The target is an ABM domain-containing protein: MIHVIATIELHAGQRDAFLGEFRKIVAPVLAEPGCLEYGPTLDTVTDIGAQLPARADVVTIVEKWESVEHLKQHLVAPHMEAYRPKVKDMVVKTTLVILDPA

The starting minibinder is: SMSEEDKKYKELLELLSKAIELLKKIKDKKKSEEFKKAEDLLYDVLMHASKGGFYGGGVEDDVKIAKKIVKVFEKELKRLNQ

Predicted structure:
């Protein structure tokens, strides 16, 4: 079991449009073999002083897969091929980590 | 009409689709090291594309990368079919 955390910085004003396109693939991805978790998250505004200021133009994708092999099968899935062109002009920068539980 | 960036992105998608198609045809345990490196690079490019980004500095870099991947996969498929 592995975690994937992707930080996606969007162009100003594009976050709602990005979420609209992203939500369309959530159910198909969750139905893929080995998908345990897959979804977008937003920074939560809290009163916890250690929290950095909420980022208005960021979406954090939180994923869990049974294996790296399942993740690789996901990358070549037809719904992912169809999805990529829908969001290509919305994103400024992505960062990504793939993590083992410790 | 399509912008020049949109034309490059369409080219990228066609190259990635071709690479995926070729990958599915290559099912041999005796894969070359050159192929294994190109396969890993394909997953890197696809992973960034799935998040709305590029592996390199932009679409032009990823087109160059995808062309190299396709050439390596075509070479591997020919080697395996001898």

All structures and binding changes here are computational predictions, not measurements.

## M47R

Met47, on the binder's second helix, rests against the target's Val4, Leu71, Leu75 and Leu96. What happens when M47R puts a charge there?

Computed binding goes down sharply, and no reliable bound arrangement emerges. This hydrophobic patch probably cannot compensate arginine for the water it must shed. The starting sequence remains the parent, the best design so far, on which the next substitution is made.

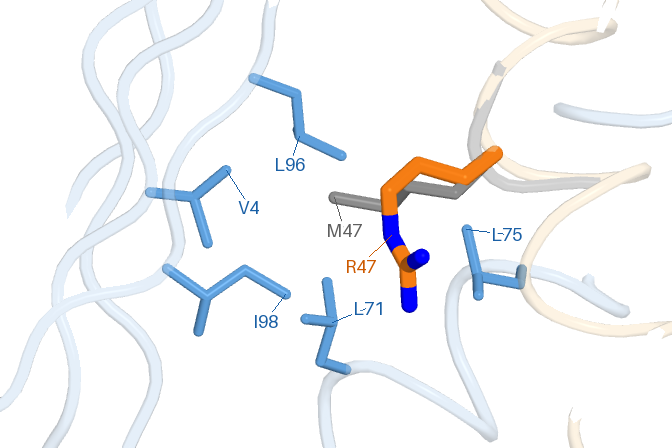
M47R overlaid on the parent's pose, with the old side chain gray, the new one orange, and target residues Val4, Leu71, Leu75, Leu96 and Ile98 blue. The close-ups each come from a single predicted structure, whose polar contacts are dashed; the text counts only contacts that most of the models share.

## M47F

Would M47F, offering an aromatic ring, suit methionine's hydrophobic patch?

Predicted affinity decreases, so Met47 stays. Phenylalanine keeps the same neighbours and also reaches the target's Ile98, but a rigid ring may fit less comfortably than a flexible chain.

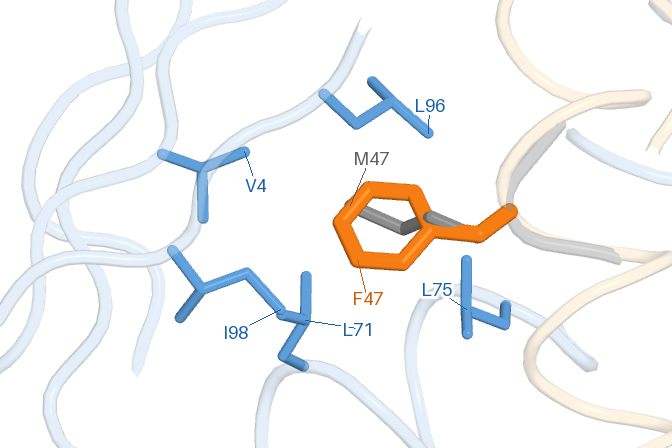
M47F among target residues Val4, Leu71, Leu75, Leu96 and Ile98.

## S17P

Ser17, in the binder's first helix, only grazes the target's Glu81. What does proline do here, in S17P?

Computed binding is about the same, and the parent is kept. Proline also just brushes Glu81, while binder Lys51 gains contact with target Ile61 and binder Tyr9 loses target Pro85. Proline often disrupts helices, and the contacts do not explain this tolerance.

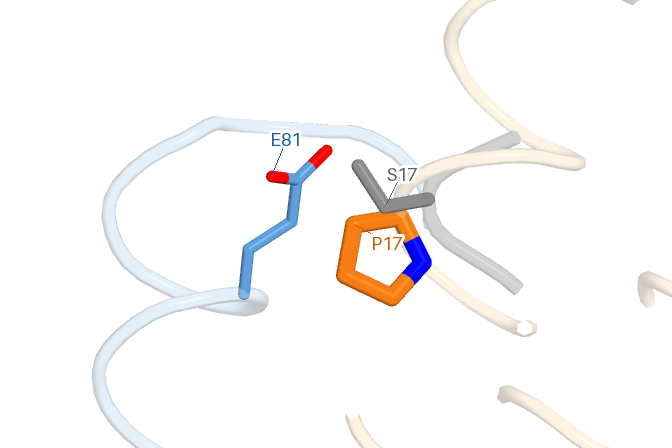
S17P beside the target's Glu81.

## K51F

Lys51, on the second helix, lies against the target's Ala6, Ile8 and Thr94 and forms a salt bridge with Glu63. How does K51F fare, trading charge for a ring?

This design is predicted to bind more tightly and becomes the parent. Phe51 loses the salt bridge, keeps the other neighbours, and adds target Ile61 and a backbone hydrogen bond to Thr94. Covering this largely nonpolar strand surface seems worth more than the charge pair.

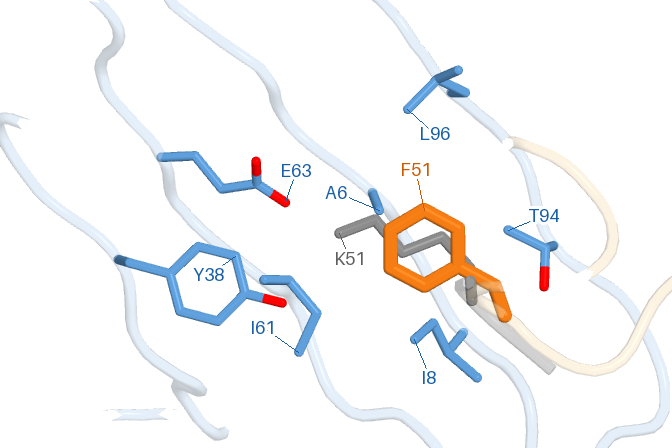
K51F with target residues including Ala6, Ile8, Ile61, Glu63 and Thr94.

## S50D

Next door, the binder's Ser50 hydrogen-bonds to the target's Arg84. What if S50D offers that arginine a negative charge?

The substitution is predicted to impair binding and is dropped. Asp50 forms the salt bridge and touches target Met80, but the backbone hydrogen bond between binder Leu46 and Arg84 disappears. That loss, or the cost of partly burying a carboxylate, may outweigh the gain.

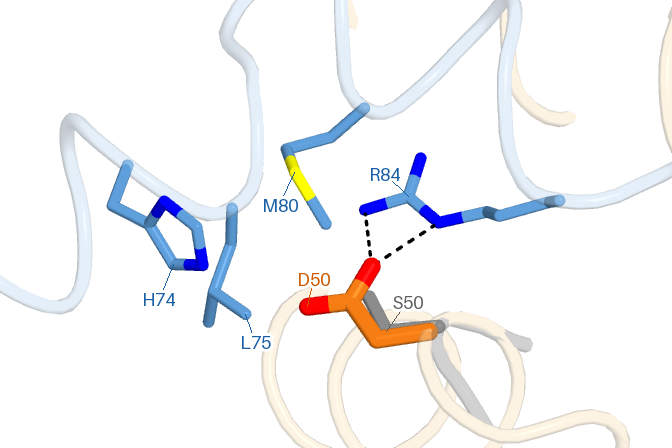
S50D near the target's His74, Leu75, Met80 and Arg84.

## G53M

Gly53 sits in a binder loop with no lasting hold on the target. Does adding a side chain through G53M matter?

Predicted affinity increases, and the new parent carries both K51F and G53M. Met53 settles against target Thr94, and binder Phe51 now reaches target Leu96. The methionine plausibly extends the neighbouring hydrophobic contact.

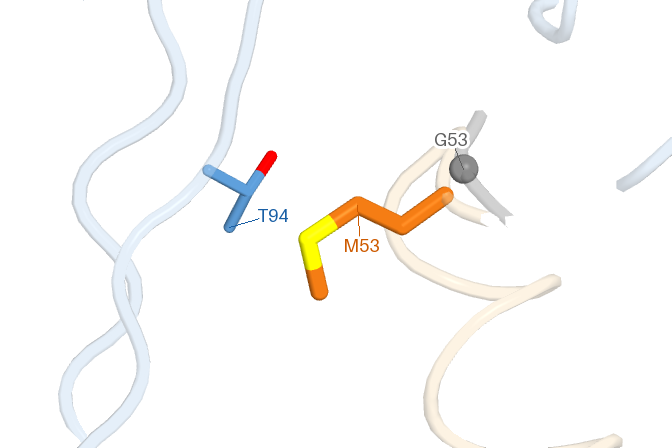
G53M beside the target's Thr94.

## I20L

On the first helix, Ile20 meets the target's Val76 and Glu81. How much changes with I20L, a swap between isomers?

Computed binding goes down steeply, and Ile20 is retained. The complex is too uncertain to reveal why, though moving the side chain's branch point could spoil the local fit.

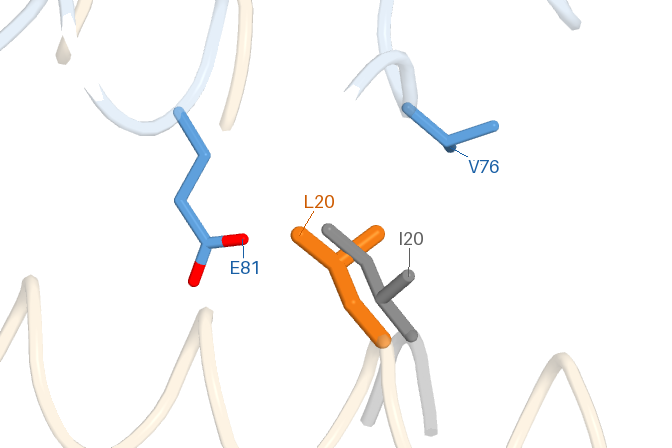
I20L with the target's Val76 and Glu81.

## Y9I

Tyr9, also on the first helix, hydrogen-bonds to the backbone of target Arg84 and leans on Pro85 and Lys88. What should we expect from Y9I?

It is predicted to be severely damaging and is set aside. Ile9 touches only Lys88. Shorter and without a hydroxyl, it apparently replaces neither tyrosine's reach nor its hydrogen bond.

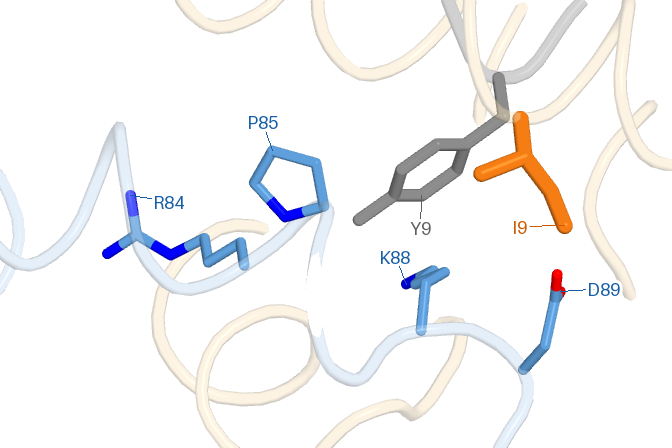
Y9I near target residues Arg84, Pro85, Lys88 and Asp89.

## L46M

Leu46, on the second helix, contacts the target's Leu75 and Arg84, with a backbone hydrogen bond to the latter. How does the more flexible side chain of L46M compare?

Predicted affinity decreases greatly, so Leu46 stays. There is no dependable structure to interpret, but leucine's branched shape may matter as well as its hydrophobicity.

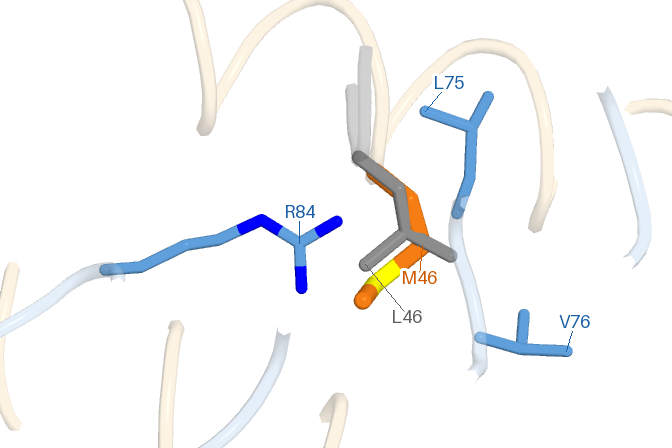
L46M beside the target's Leu75, Val76 and Arg84.

## F51Y

The binder's Phe51 covers target Ala6, Ile8, Thr94 and Leu96, with a backbone hydrogen bond to Thr94. What does a hydroxyl, added by F51Y, do?

This design is predicted to bind more weakly and is not kept. Tyr51 preserves those contacts and hydrogen-bonds to target Glu63. Elsewhere, binder Met53 reaches Leu96, while binder Ser17 loses a hydrogen bond that the parent makes to target Glu81. That loss, or stripping water from the hydroxyl, may cost more than the new contacts return.

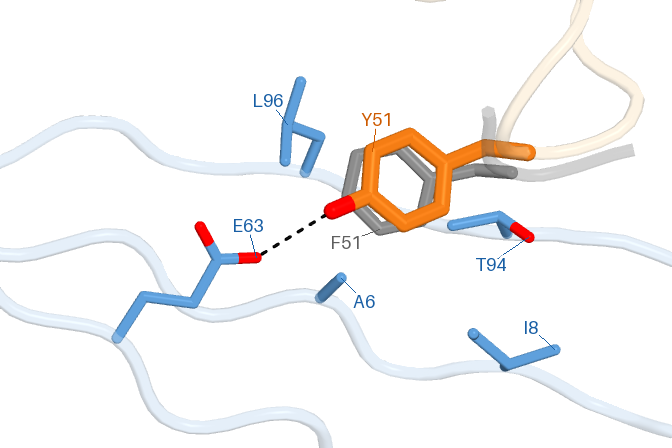
F51Y among target residues Ala6, Ile8, Glu63, Thr94 and Leu96.

## Y9Q

Can a polar amide, introduced by Y9Q, take over from binder Tyr9 at the target's Arg84, Pro85 and Lys88?

Computed binding goes down heavily, and the parent stands. Like isoleucine, glutamine retains only Lys88, suggesting that a hydrogen-bonding group needs the ring to position it.

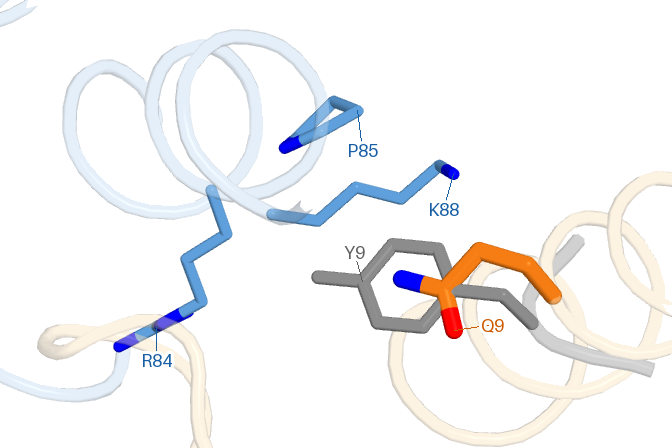
Y9Q with the target's Arg84, Pro85 and Lys88.

## L13Y

One helical turn along, binder Leu13 touches target Pro85. What comes of enlarging it with L13Y?

Predicted affinity hardly moves, and leucine is kept. Tyr13 spans the target's Arg84, Pro85 and Lys88, but binder Tyr9 loses its hydrogen bond and its Pro85 contact, so gains and losses may cancel. Binder Glu5 also replaces Asp6 as the negative charge near target Asp89.

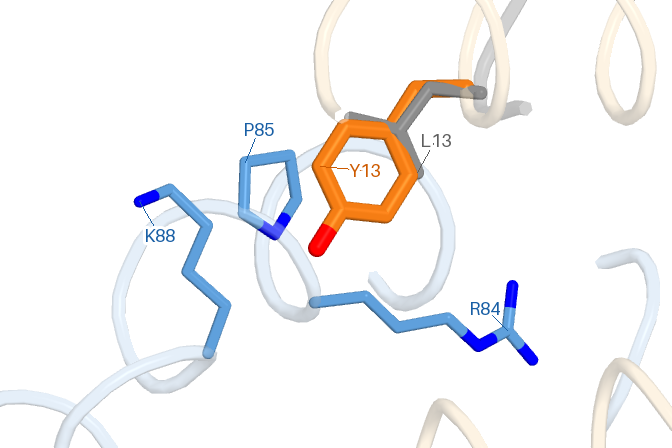
L13Y beside target residues Arg84, Pro85 and Lys88.

## Y43F

Tyr43, on the second helix, lies against the target's Lys72 and Leu75. Does removing its hydroxyl with Y43F make a difference?

The substitution is predicted to be tolerated, with no gain to carry forward. Phe43 keeps both neighbours, so the ring probably does the work.

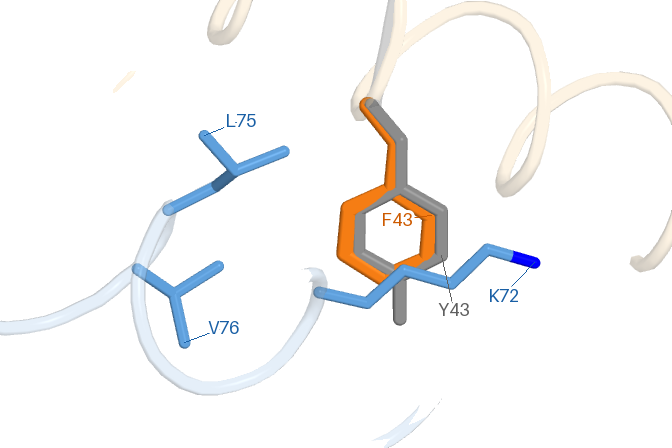
Y43F near the target's Lys72, Leu75 and Val76.

## D40Y

Asp40, on the same helix, only skims the target's Lys72. What does the bulk of D40Y bring?

Computed binding is essentially unchanged, and the parent remains. Tyr40 scarcely reaches Lys72 either, suggesting a position at the margin of the interface.

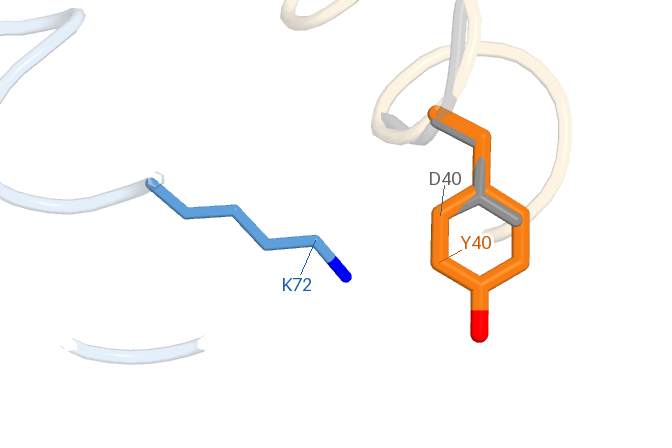
D40Y beside the target's Lys72.

## I20T

Return to binder Ile20, against target Val76 and Glu81. How does I20T, smaller and more polar, perform?

Predicted affinity holds roughly steady, and the substitution is not adopted. Thr20 keeps Val76 but lets go of Glu81. Threonine and isoleucine both branch at the beta carbon, which may be why threonine is accepted where leucine is not.

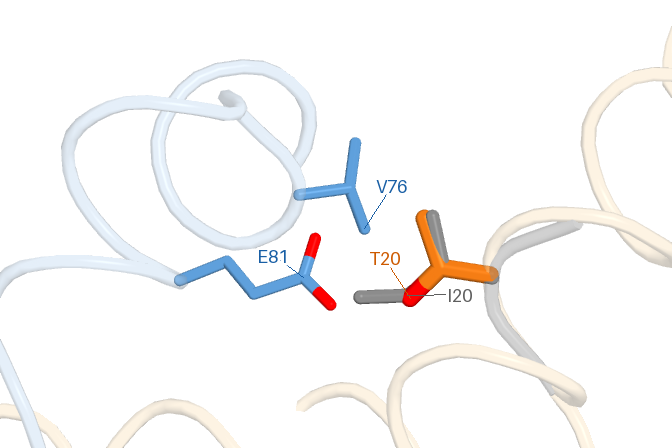
I20T with target residues Val76 and Glu81.

## F51K

With Met53 now in the binder, what happens if F51K restores lysine where Phe51 meets the target's Ala6, Ile8, Thr94 and Leu96?

The design is predicted to bind far more weakly and cannot be placed on the target with confidence. Phe51 stays. Lost hydrophobic packing is a likely cause, though the contacts do not explain why the starting design accommodates this same lysine.

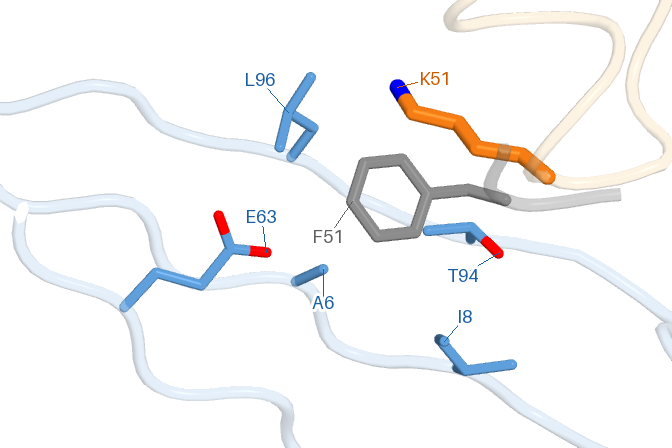
F51K overlaid on the parent's pose, with target residues Ala6, Ile8, Glu63, Thr94 and Leu96.

## Y9R

Binder Tyr9 engages the target's Arg84, Pro85 and Lys88, with Asp89 nearby. What does a positive charge, from Y9R, accomplish?

Computed binding goes down, though less than with isoleucine or glutamine, and tyrosine is retained. Arg9 trades tyrosine's contacts for a salt bridge to Asp89, and binder Asp6 loses its bridge to Lys88. The new pairing seems to compensate only partly.

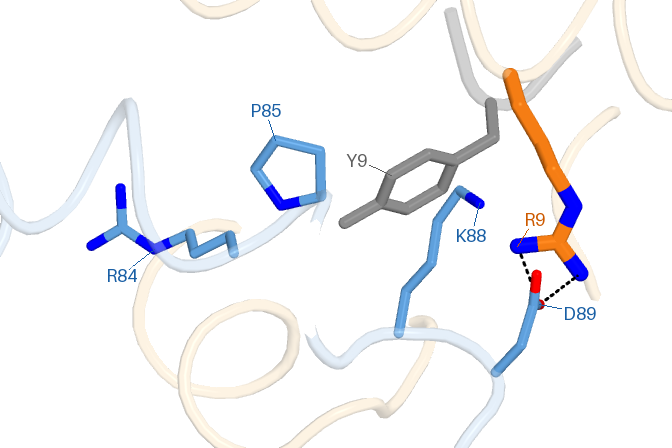
Y9R near the target's Arg84, Pro85, Lys88 and Asp89.

## Y43H

How does another ring, supplied by Y43H, behave where binder Tyr43 meets target Lys72 and Leu75?

It is predicted to impair binding severely, leaving no trustworthy complex, and is discarded. Since phenylalanine is tolerated, histidine is probably too small or too polar for this surface.

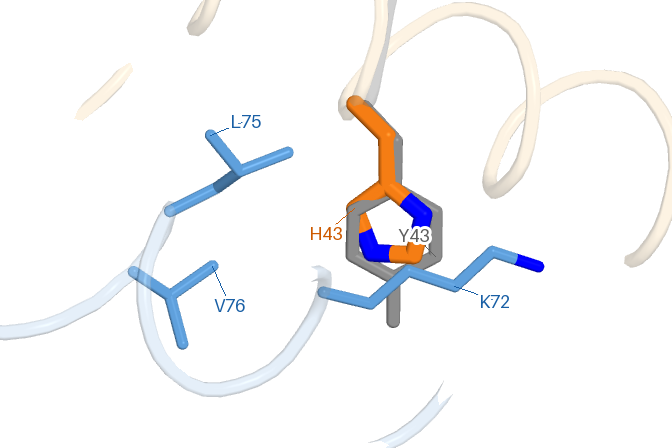
Y43H overlaid on the parent's pose, with the target's Lys72, Leu75 and Val76.

## What the predictions favor

The best design carries K51F and G53M and is predicted to bind far more tightly than the start, with a confidently modelled interface: SMSEEDKKYKELLELLSKAIELLKKIKDKKKSEEFKKAEDLLYDVLMHASFGMFYGGGVEDDVKIAKKIVKVFEKELKRLNQ

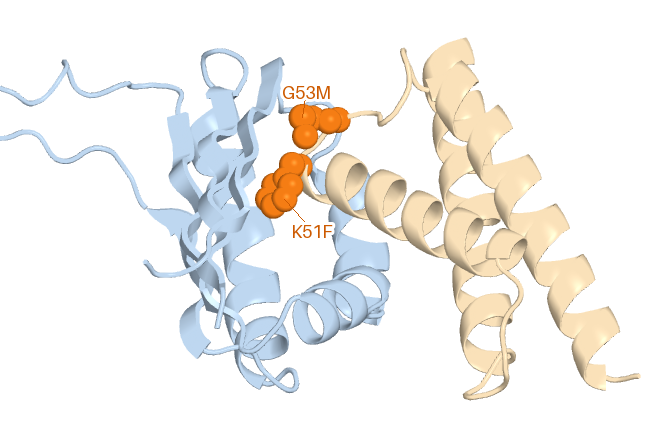
The final complex, with the target pale blue, the binder pale orange, and the substituted Phe51 and Met53 side chains as orange spheres.

The predictions favor hydrophobic cover for the target's strands: phenylalanine at binder position 51, over Ala6, Ile8, Thr94 and Leu96, and methionine at 53, against Thr94. Around the target's Leu75, they favor flexible Met47, branched Leu46 and a tyrosine or phenylalanine ring at 43. The target's Arg84 is best served by hydrogen bonds from binder Tyr9 and Ser50, and its Val76 apparently by a beta-branched residue at 20. The substitutions tried at binder positions 13, 17 and 40 make little difference.

The predictions argue against positive charge at 47 or 51, phenylalanine at 47, histidine at 43 and replacing Tyr9, and they show that even conservative swaps such as I20L and L46M can be costly. Nor is a new polar contact enough: S50D, F51Y and Y9R each make one, yet computed binding goes down.